Substitutions in a nanobody against a RelE/ParE family toxin

The target is a type II toxin-antitoxin system RelE/ParE family toxin from Bacillota.

Target sequence: MENLKQYKVIVSDKAREALGEIIAYIAADSLQNAQSIKADIIKAIRSLSVLPERAPFLDGEFIPYNKYRKLVISKRFLVIYQFKDETVYVDYVIDCRQDYQWLIK

Starting nanobody, numbered sequentially along the chain: QVQLQESGGGLVQAGGSLRLSCAASGRTSSIKGIGWFRQAPGKEREFVATVHLLVGLAVYADFVKGRFTLSRDNAKNMVYLQMNSLKPEDTAVYYCGATVRYRILRDPEDADYWGQGTQVTVSS

Here is the predicted structure of the unmutated complex.
Amino acid sequence: MENLKQYKVIVSDKAREALGEIIAYIAADSLQNAQSIKADIIKAIRSLSVLPERAPFLDGEFIPYNKYRKLVISKRFLVIYQFKDETVYVDYVIDCRQDYQWLIK
Amino acid sequence: QVQLQESGGGLVQAGGSLRLSCAASGRTSSIKGIGWFRQAPGKEREFVATVHLLVGLAVYADFVKGRFTLSRDNAKNMVYLQMNSLKPEDTAVYYCGATVRYRILRDPEDADYWGQGTQVTVSS
Repeated sequence: MENLKQYKVIVSDKAREALGEIIAYIAADSLQNAQSIKADIIKAIRSLSVLPERAPFLDGEFIPYNKYRKLVISKRFLVIYQFKDETVYVDYVIDCRQDYQWLIK
Repeated sequence: QVQLQESGGGLVQAGGSLRLSCAASGRTSSIKGIGWFRQAPGKEREFVATVHLLVGLAVYADFVKGRFTLSRDNAKNMVYLQMNSLKPEDTAVYYCGATVRYRILRDPEDADYWGQGTQVTVSS
């Protein structure tokens, strides 16, 4: 296996708070869905230790150009991150409440 | 704890423009999103546009079709809705809503605070 650069992944306090809030909200309706979504988001965050440049930039009229990248989980949740040197910084997690592709069209 | 006040509504002819303002006061540091909703007589309050203040992600309802544009002044805790090419079907009371949650403010249920509303009337 080729040596791939490994990044340290650091999750911000805001991203941790957001994940907790999102999972609690879903759990009030379905604990099983909440656990599944939590696992998916955590897996996506951990995957950023390798090839973090694979995800597209987050674009928008109030978003700094070429600063944030995004992962879309289950078509609905955004993991918003940056990376520099040998570290990935997960800055935000957001529940879009619907299919993200419909939001940005 | 948070107060929202809309302004800028009024009567305008079809094809005209209005700029709505939403002023937030109180514990504004807790606000994570501000959005515009509208309600015509006999209808449910419906989503128009929202911006997530932490990230800057802006979302517009499909019926906007580029006619409405959000802008904001963080120093003044103001969010604006520029409404161009107005149509009679845009006639409604426009409400500013705010959320303290890490969810996109798209549904009325996600707003933790509401303003009193401002009337927009578009005539032929």

All structures and binding outcomes here are computed predictions, not measurements.

Design 1 is S29D+V55I+T99I+R103M. Binder Ser29 and Thr99 make no steady target contact. Val55, in CDR2, rests on target Ile80, Tyr92 and Ile94, and Arg103, in CDR3, lies against target Tyr25, Asp95 and Arg97. The predicted effect on binding is positive, and this design becomes the template for further substitutions. Ile55 and Met103 keep the same partners. Removing a positive charge beside target Arg97 is the likeliest benefit, though no substitution is tested alone.

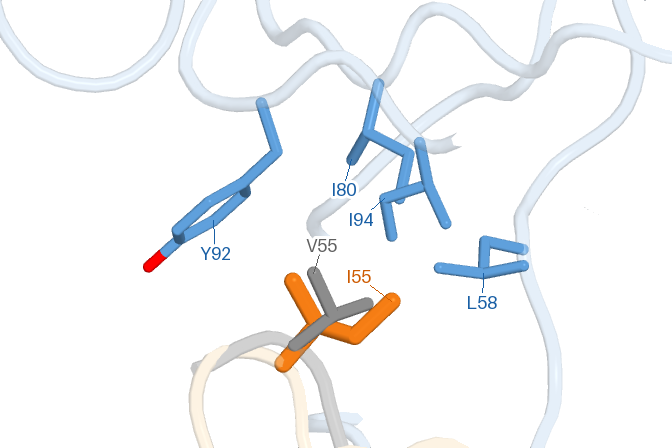
V55I beside target Leu58, Ile80, Tyr92 and Ile94, with the old side chain gray, the new orange and target residues blue. Dashes in these pictures mark polar contacts in a single prediction; a bond that most other predictions lack is treated as absent in the text.

Design 2 is L54V+Y102R+R106S+D110S. Binder Leu54 touches target Tyr92, while Tyr102 lies on target Ala18 and hydrogen-bonds to Glu17 and the Asp95 backbone. Binder Arg106 and Asp110 form salt bridges with target Asp99 and Arg97, respectively. The set is predicted to leave a far weaker binder, with no reliable placement on the target. Losing the aromatic ring along with the charge pairs may be responsible.

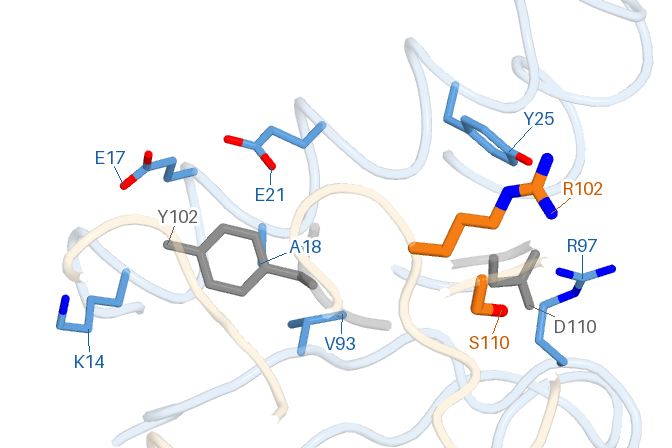
Y102R+D110S overlaid on the template's pose, near target Glu17, Ala18 and Arg97.

Design 3 is G56P+L57F+R106N+D110T. Binder Gly56 grazes target Phe62 and Ile63, Leu57 meets target Ile63 and Trp102, and the binder's Arg106 and Asp110 hold their salt bridges. The variant is expected to bind less strongly. Pro56 settles on target Phe62 and Phe57 reaches more hydrophobic surface, but the salt bridges disappear. The extra packing apparently does not repay their loss.

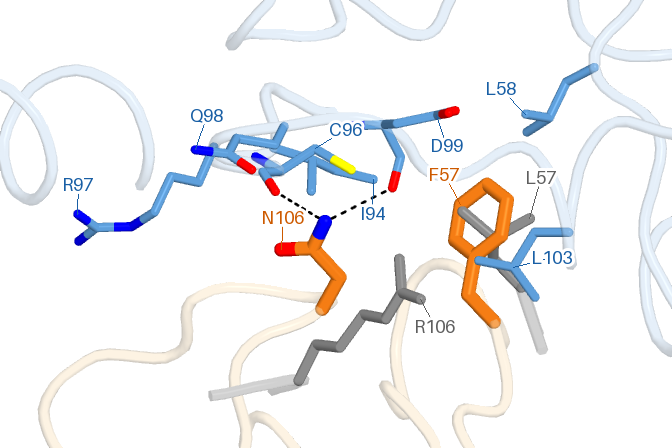
L57F+R106N with target Leu58, Ile94, Asp99 and Leu103.

Design 4 is L57Y+V59I+M103R+R106K. Binder Leu57 and Val59 both touch target Trp102, Met103 lies beside target Arg97, and Arg106 pairs with target Asp99. As modelled, this binder engages the target far less tightly than the template does. Its position is too uncertain to show new contacts, but renewed repulsion from target Arg97 could contribute.

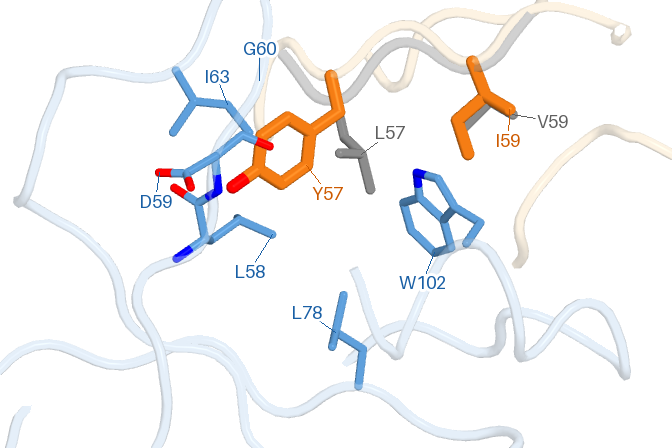
L57Y+V59I overlaid on the template's pose, near target Ile63, Leu78 and Trp102.

Design 5 is A58Y+M103W. Binder Ala58 sits on target Phe62, and Met103 on target Tyr25, Asp95 and Arg97. The pair is predicted to hinder binding greatly. Tyr58 hydrogen-bonds to target Glu61, but both it and binder Val51 lose target Phe62, while Trp103 loses target Arg97. One or both large rings may push the binder off surfaces that the smaller residues fit.

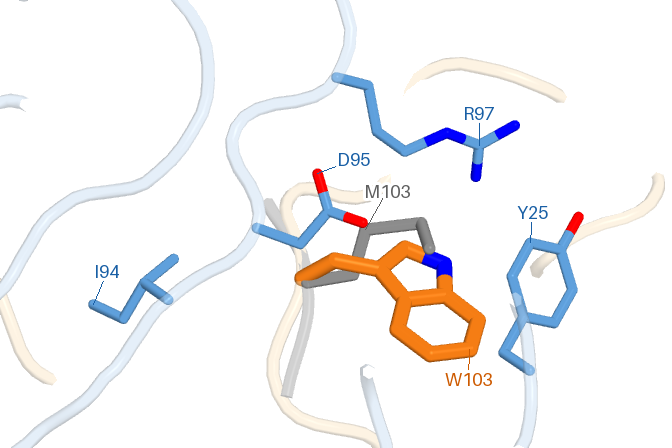
M103W with target Tyr25, Ile94, Asp95 and Arg97.

Design 6 is I55M+L57K. Binder Ile55 covers the target strand residues Ile80, Tyr92 and Ile94, and Leu57 touches target Ile63 and Trp102. The prediction marks this variant as strongly affinity-lowering, and no dependable complex emerges. A lysine charge among hydrophobic neighbours is a plausible cause, although methionine may also fit poorly.

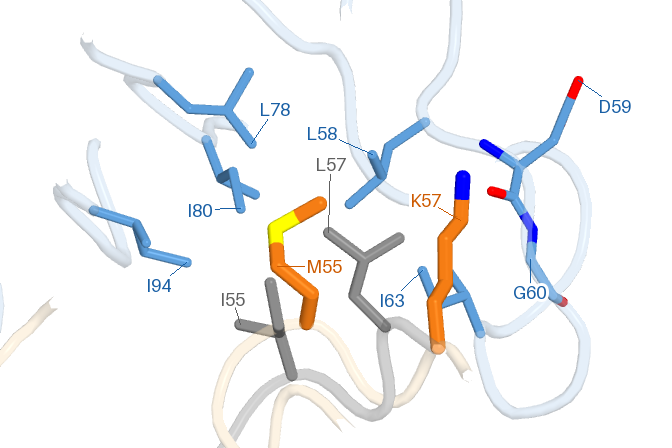
I55M+L57K overlaid on the template's pose, near target Ile63, Ile80 and Ile94.

Design 7 is H52N+A58L. In CDR2, His52 leans on target Ile94 and Ala58 on target Phe62. The computed effect on binding is positive, making this the template. Asn52 only brushes target Ile94, whereas binder Leu58 spans target Glu61 and Phe62. Binder Arg72 also reaches Phe62, and Val59 shifts from target Trp102 to Leu103. Fuller coverage of the Phe62 loop probably helps, though the smaller residue at 52 may share the credit.

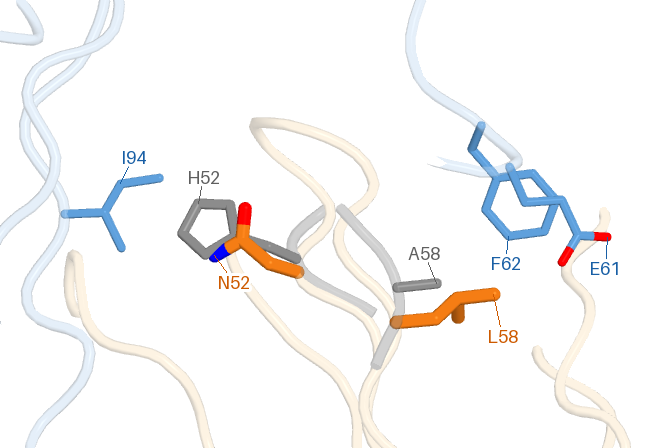
H52N+A58L with target Glu61, Phe62 and Ile94.

Design 8 is R101P+R106L. Binder Arg101 lies on target Glu21, in a helix. In this template, Arg106 hydrogen-bonds to target Gln98 and rests against target Trp102 and Leu103. The pair leaves a much weaker binder in the prediction, without a clear bound arrangement. Proline may distort CDR3, and leucine cannot supply arginine's side-chain hydrogen bond.

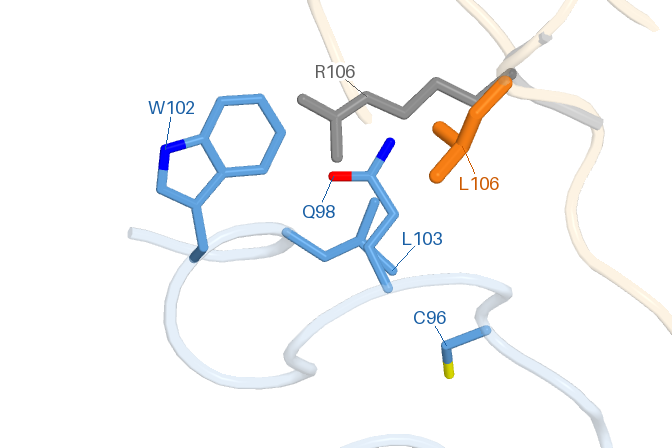
R106L overlaid on the template's pose, near target Gln98, Trp102 and Leu103.

Design 9 is L54F+I55V+L58F+V59A, all in CDR2. Leu54 and Ile55 share target Tyr92, binder Leu58 covers target Glu61 and Phe62, and Val59 touches target Leu103. The variant is predicted to bind less strongly. Phe54 adds target Ala18 and Ala59 adds target Trp102, but binder Tyr102 loses its hydrogen bonds to target Glu17 and Glu21, and Arg101 moves to target Tyr25. Reshaping CDR2 seems to disturb CDR3's hold on the helix.

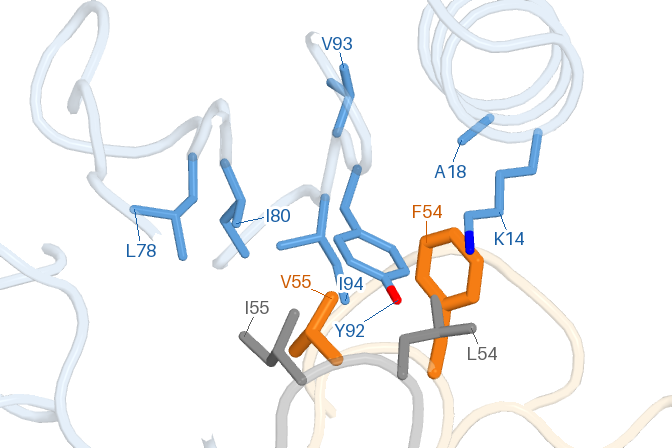
L54F+I55V with target Ala18, Ile80, Tyr92 and Ile94.

Design 10 is G56S+R101N. Binder Gly56 skims target Phe62 and Ile63, and Arg101 contacts target Glu21. This binder is expected to engage the target far less tightly than the template does, and it cannot be placed with confidence. CDR2 may need glycine's backbone freedom, or the acidic helix may favor a long, positive neighbour.

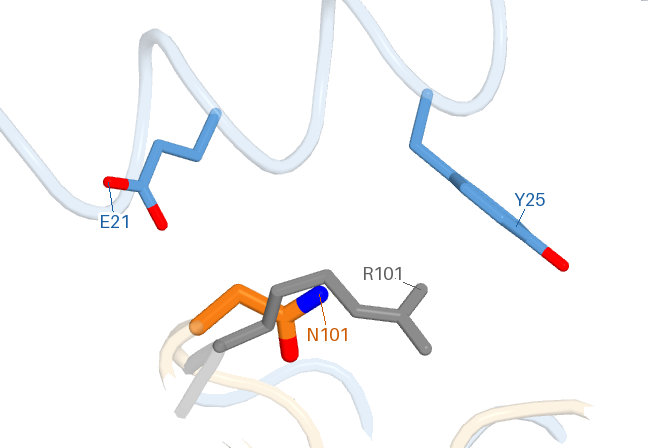
R101N with target Glu21 and Tyr25.

Design 11 is I99L+I104Y+R106G+D110N. Binder Ile99 has no steady contact, while Ile104 nestles against target Ile94, Cys96 and Leu103 and pairs its backbone with target Asp95. Binder Arg106 bonds to target Gln98, and Asp110 to target Arg97. The set severely hinders modelled binding, leaving no trustworthy contacts to inspect. Tyrosine may crowd the isoleucine's site just as the nearby polar links are removed.

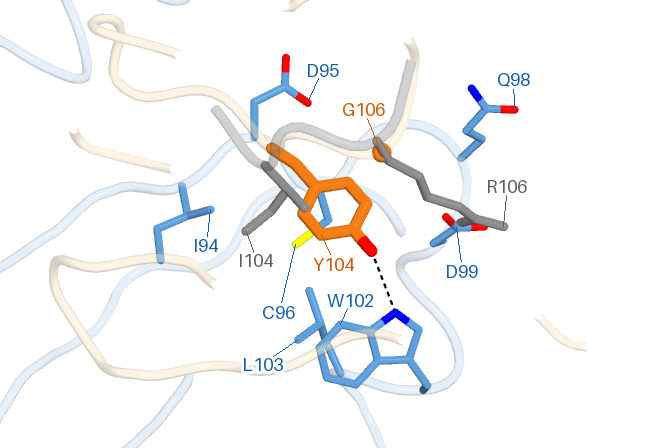
I104Y+R106G with target Ile94, Cys96, Gln98 and Leu103.

Design 12 is N52H+I55V+L58A+M103R, restoring starting residues. Binder Asn52 and Ile55 adjoin target Ile94, Leu58 covers target Phe62, and Met103 lies by target Arg97. The variant is computed to be affinity-lowering. Arg103 gains a salt bridge to target Asp95 but sits near target Arg76 and Arg97, and binder Arg72 leaves target Phe62. Repulsion and thinner packing probably outweigh the new bridge.

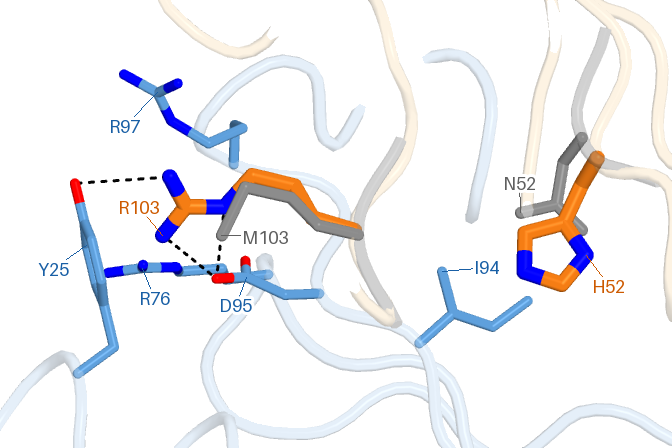
N52H+M103R with target Arg76, Ile94, Asp95 and Arg97.

Design 13 is L58T+R101G+Y102A+R106K. Binder Leu58 contacts the target's Phe62 loop, Arg101 and Tyr102 hold the target helix at Glu17, Ala18 and Glu21, and Arg106 bonds to target Gln98. The predicted effect on binding is strongly negative, with no well-defined complex. Stripping the side chains that face the helix is a likely contributor.

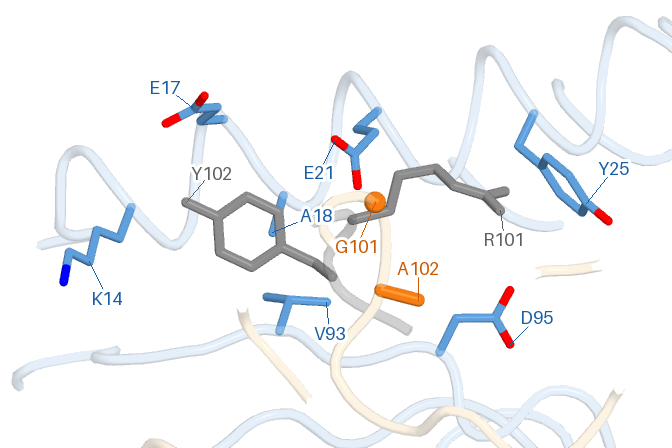
R101G+Y102A overlaid on the template's pose, near target Glu17, Ala18 and Glu21.

Design 14 is I55V+R106L. Binder Ile55 sits among target Leu58, Ile80, Tyr92 and Ile94, and Arg106 against target Gln98, Trp102 and Leu103. The pair is expected to leave a far weaker binder, and its placement is unresolved. Valine occupies position 55 in other well-defined complexes, so suspicion falls mainly on losing arginine's charge and hydrogen bond.

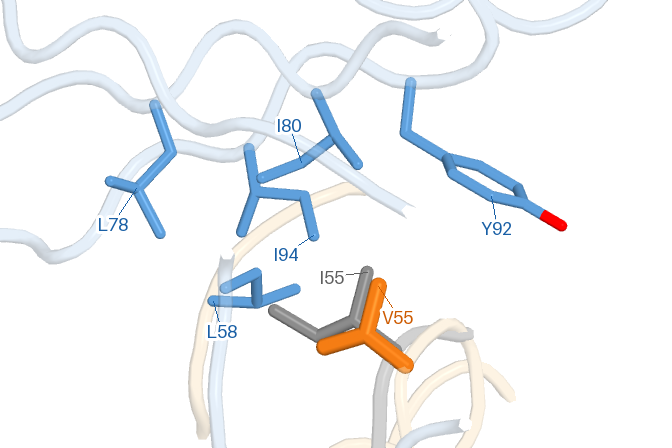
I55V overlaid on the template's pose, near target Leu58, Ile80, Tyr92 and Ile94.

Design 15 is L58F+V100F. Binder Leu58 lies across target Glu61 and Phe62, and Val100 just reaches target Glu21. The variant is predicted to bind about as strongly, and the template is kept. Phe58 retains only target Glu61, Phe100 finds no steady partner, and binder Tyr102 loses its bond to target Glu17. The contacts do not explain why these losses cost so little.

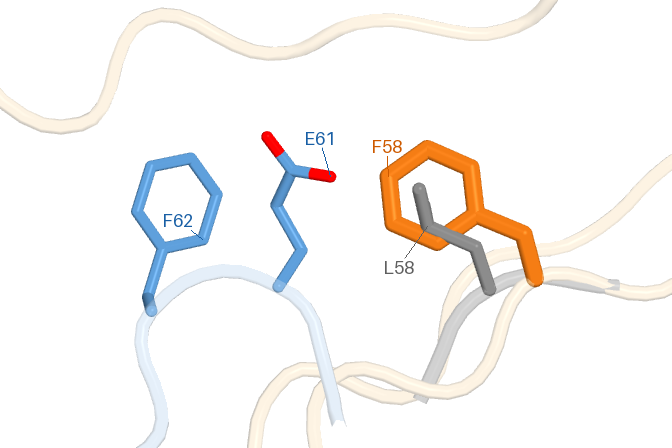
L58F with target Glu61 and Phe62.

Design 16 is N52L+L54Y+L58Q+R106E. Binder Asn52 grazes target Ile94, Leu54 touches target Tyr92, Leu58 covers target Glu61 and Phe62, and Arg106 bonds to target Gln98. The modelled binder engages the target much less tightly than the template does. Leu52 and Tyr54 both meet target Ile94, but binder Ile55 loses it, and Glu106 lands beside target Asp99. Repulsion between these acids plausibly adds to the disturbed packing.

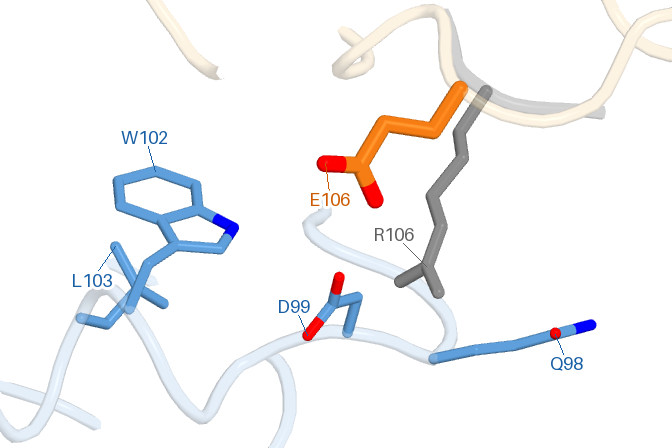
R106E with target Gln98, Asp99, Trp102 and Leu103.

Design 17 is I55V+M103A. Binder Ile55 touches target Leu58, Ile80, Tyr92 and Ile94, and Met103 touches target Tyr25, Asp95 and Arg97. The pair helps predicted binding and enters the template. Val55 trades target Ile94 for Tyr68, and Ala103 keeps target Asp95 and Arg97. Binder Asp107 loses its salt bridge to target Arg97, and binder Arg101 comes near that like charge, so the contacts offer no clear explanation. A small residue at 103 may let CDR3 sit more comfortably.

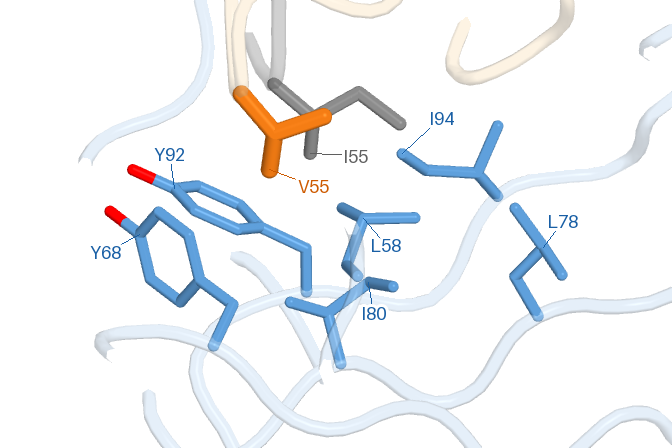
I55V with target Leu58, Tyr68, Ile80 and Tyr92.

Design 18 is L57M+R106A. Binder Leu57 now lightly touches a hydrophobic patch including target Ile63 and Leu78, and Arg106 only skims target Gln98 and Leu103. The variant is predicted to be strongly affinity-lowering. Met57 lies against target Leu58, Ile63 and Leu78, and Ala106 against target Trp102. Meanwhile binder Leu54, Val55 and Arg101 lose target Ile94, Tyr68 and Glu21, respectively, suggesting that lightly touching residues can help position their neighbours.

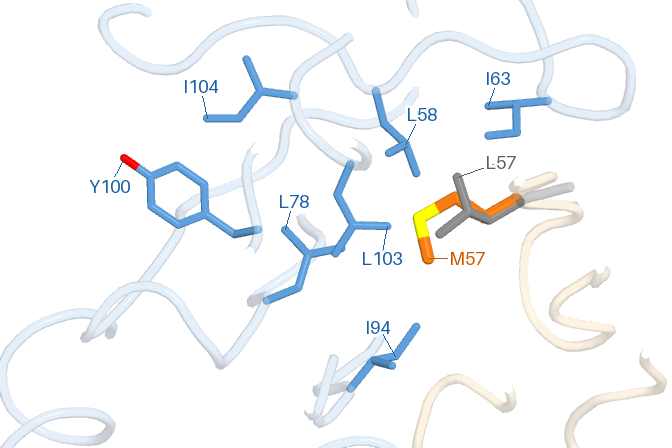
L57M with target Leu58, Ile63 and Leu78.

The best overall is design 17, predicted to bind far better than the starting nanobody, with a confidently modelled interface. It carries S29D+H52N+A58L+T99I+R103A, with position 55 back at valine.

Final sequence: QVQLQESGGGLVQAGGSLRLSCAASGRTDSIKGIGWFRQAPGKEREFVATVNLLVGLLVYADFVKGRFTLSRDNAKNMVYLQMNSLKPEDTAVYYCGAIVRYAILRDPEDADYWGQGTQVTVSS

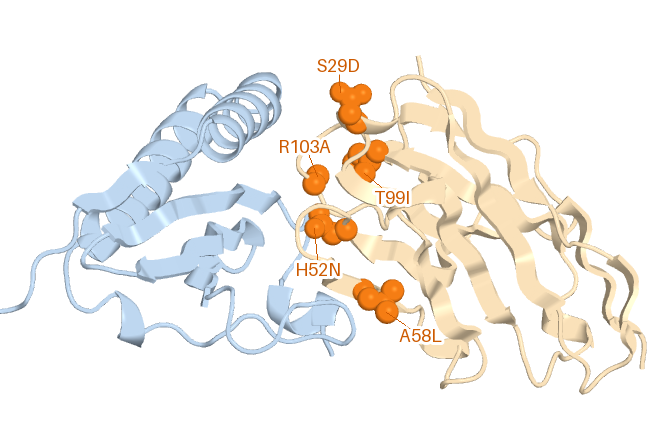
The final complex, with the target pale blue, the binder pale orange and side chains that differ from the start as orange spheres.

The predictions favor a CDR2 with medium-sized aliphatic side chains. Binder Leu54 and Val55 cover the hydrophobic surface around target Tyr92, Val51 and Leu58 meet target Phe62, and Val59 meets target Leu103. Isoleucine at 55 and phenylalanine at 58 appear tolerable. In CDR3, they favor Arg101 and Tyr102 against the target's acidic helix, backbone bonds from binder Tyr102 and Ile104 to target Asp95, and that isoleucine's side chain against target Ile94 and Cys96. Beside target Arg97, they favor uncharged alanine or methionine at binder position 103 and an acidic Asp110.

The predictions argue against arginine or tryptophan at 103, and for keeping binder Gly56, Leu57 and especially Arg106: every design that replaces it fares worse, even with lysine. Because the substitutions always come in groups, these preferences for single positions remain inferences.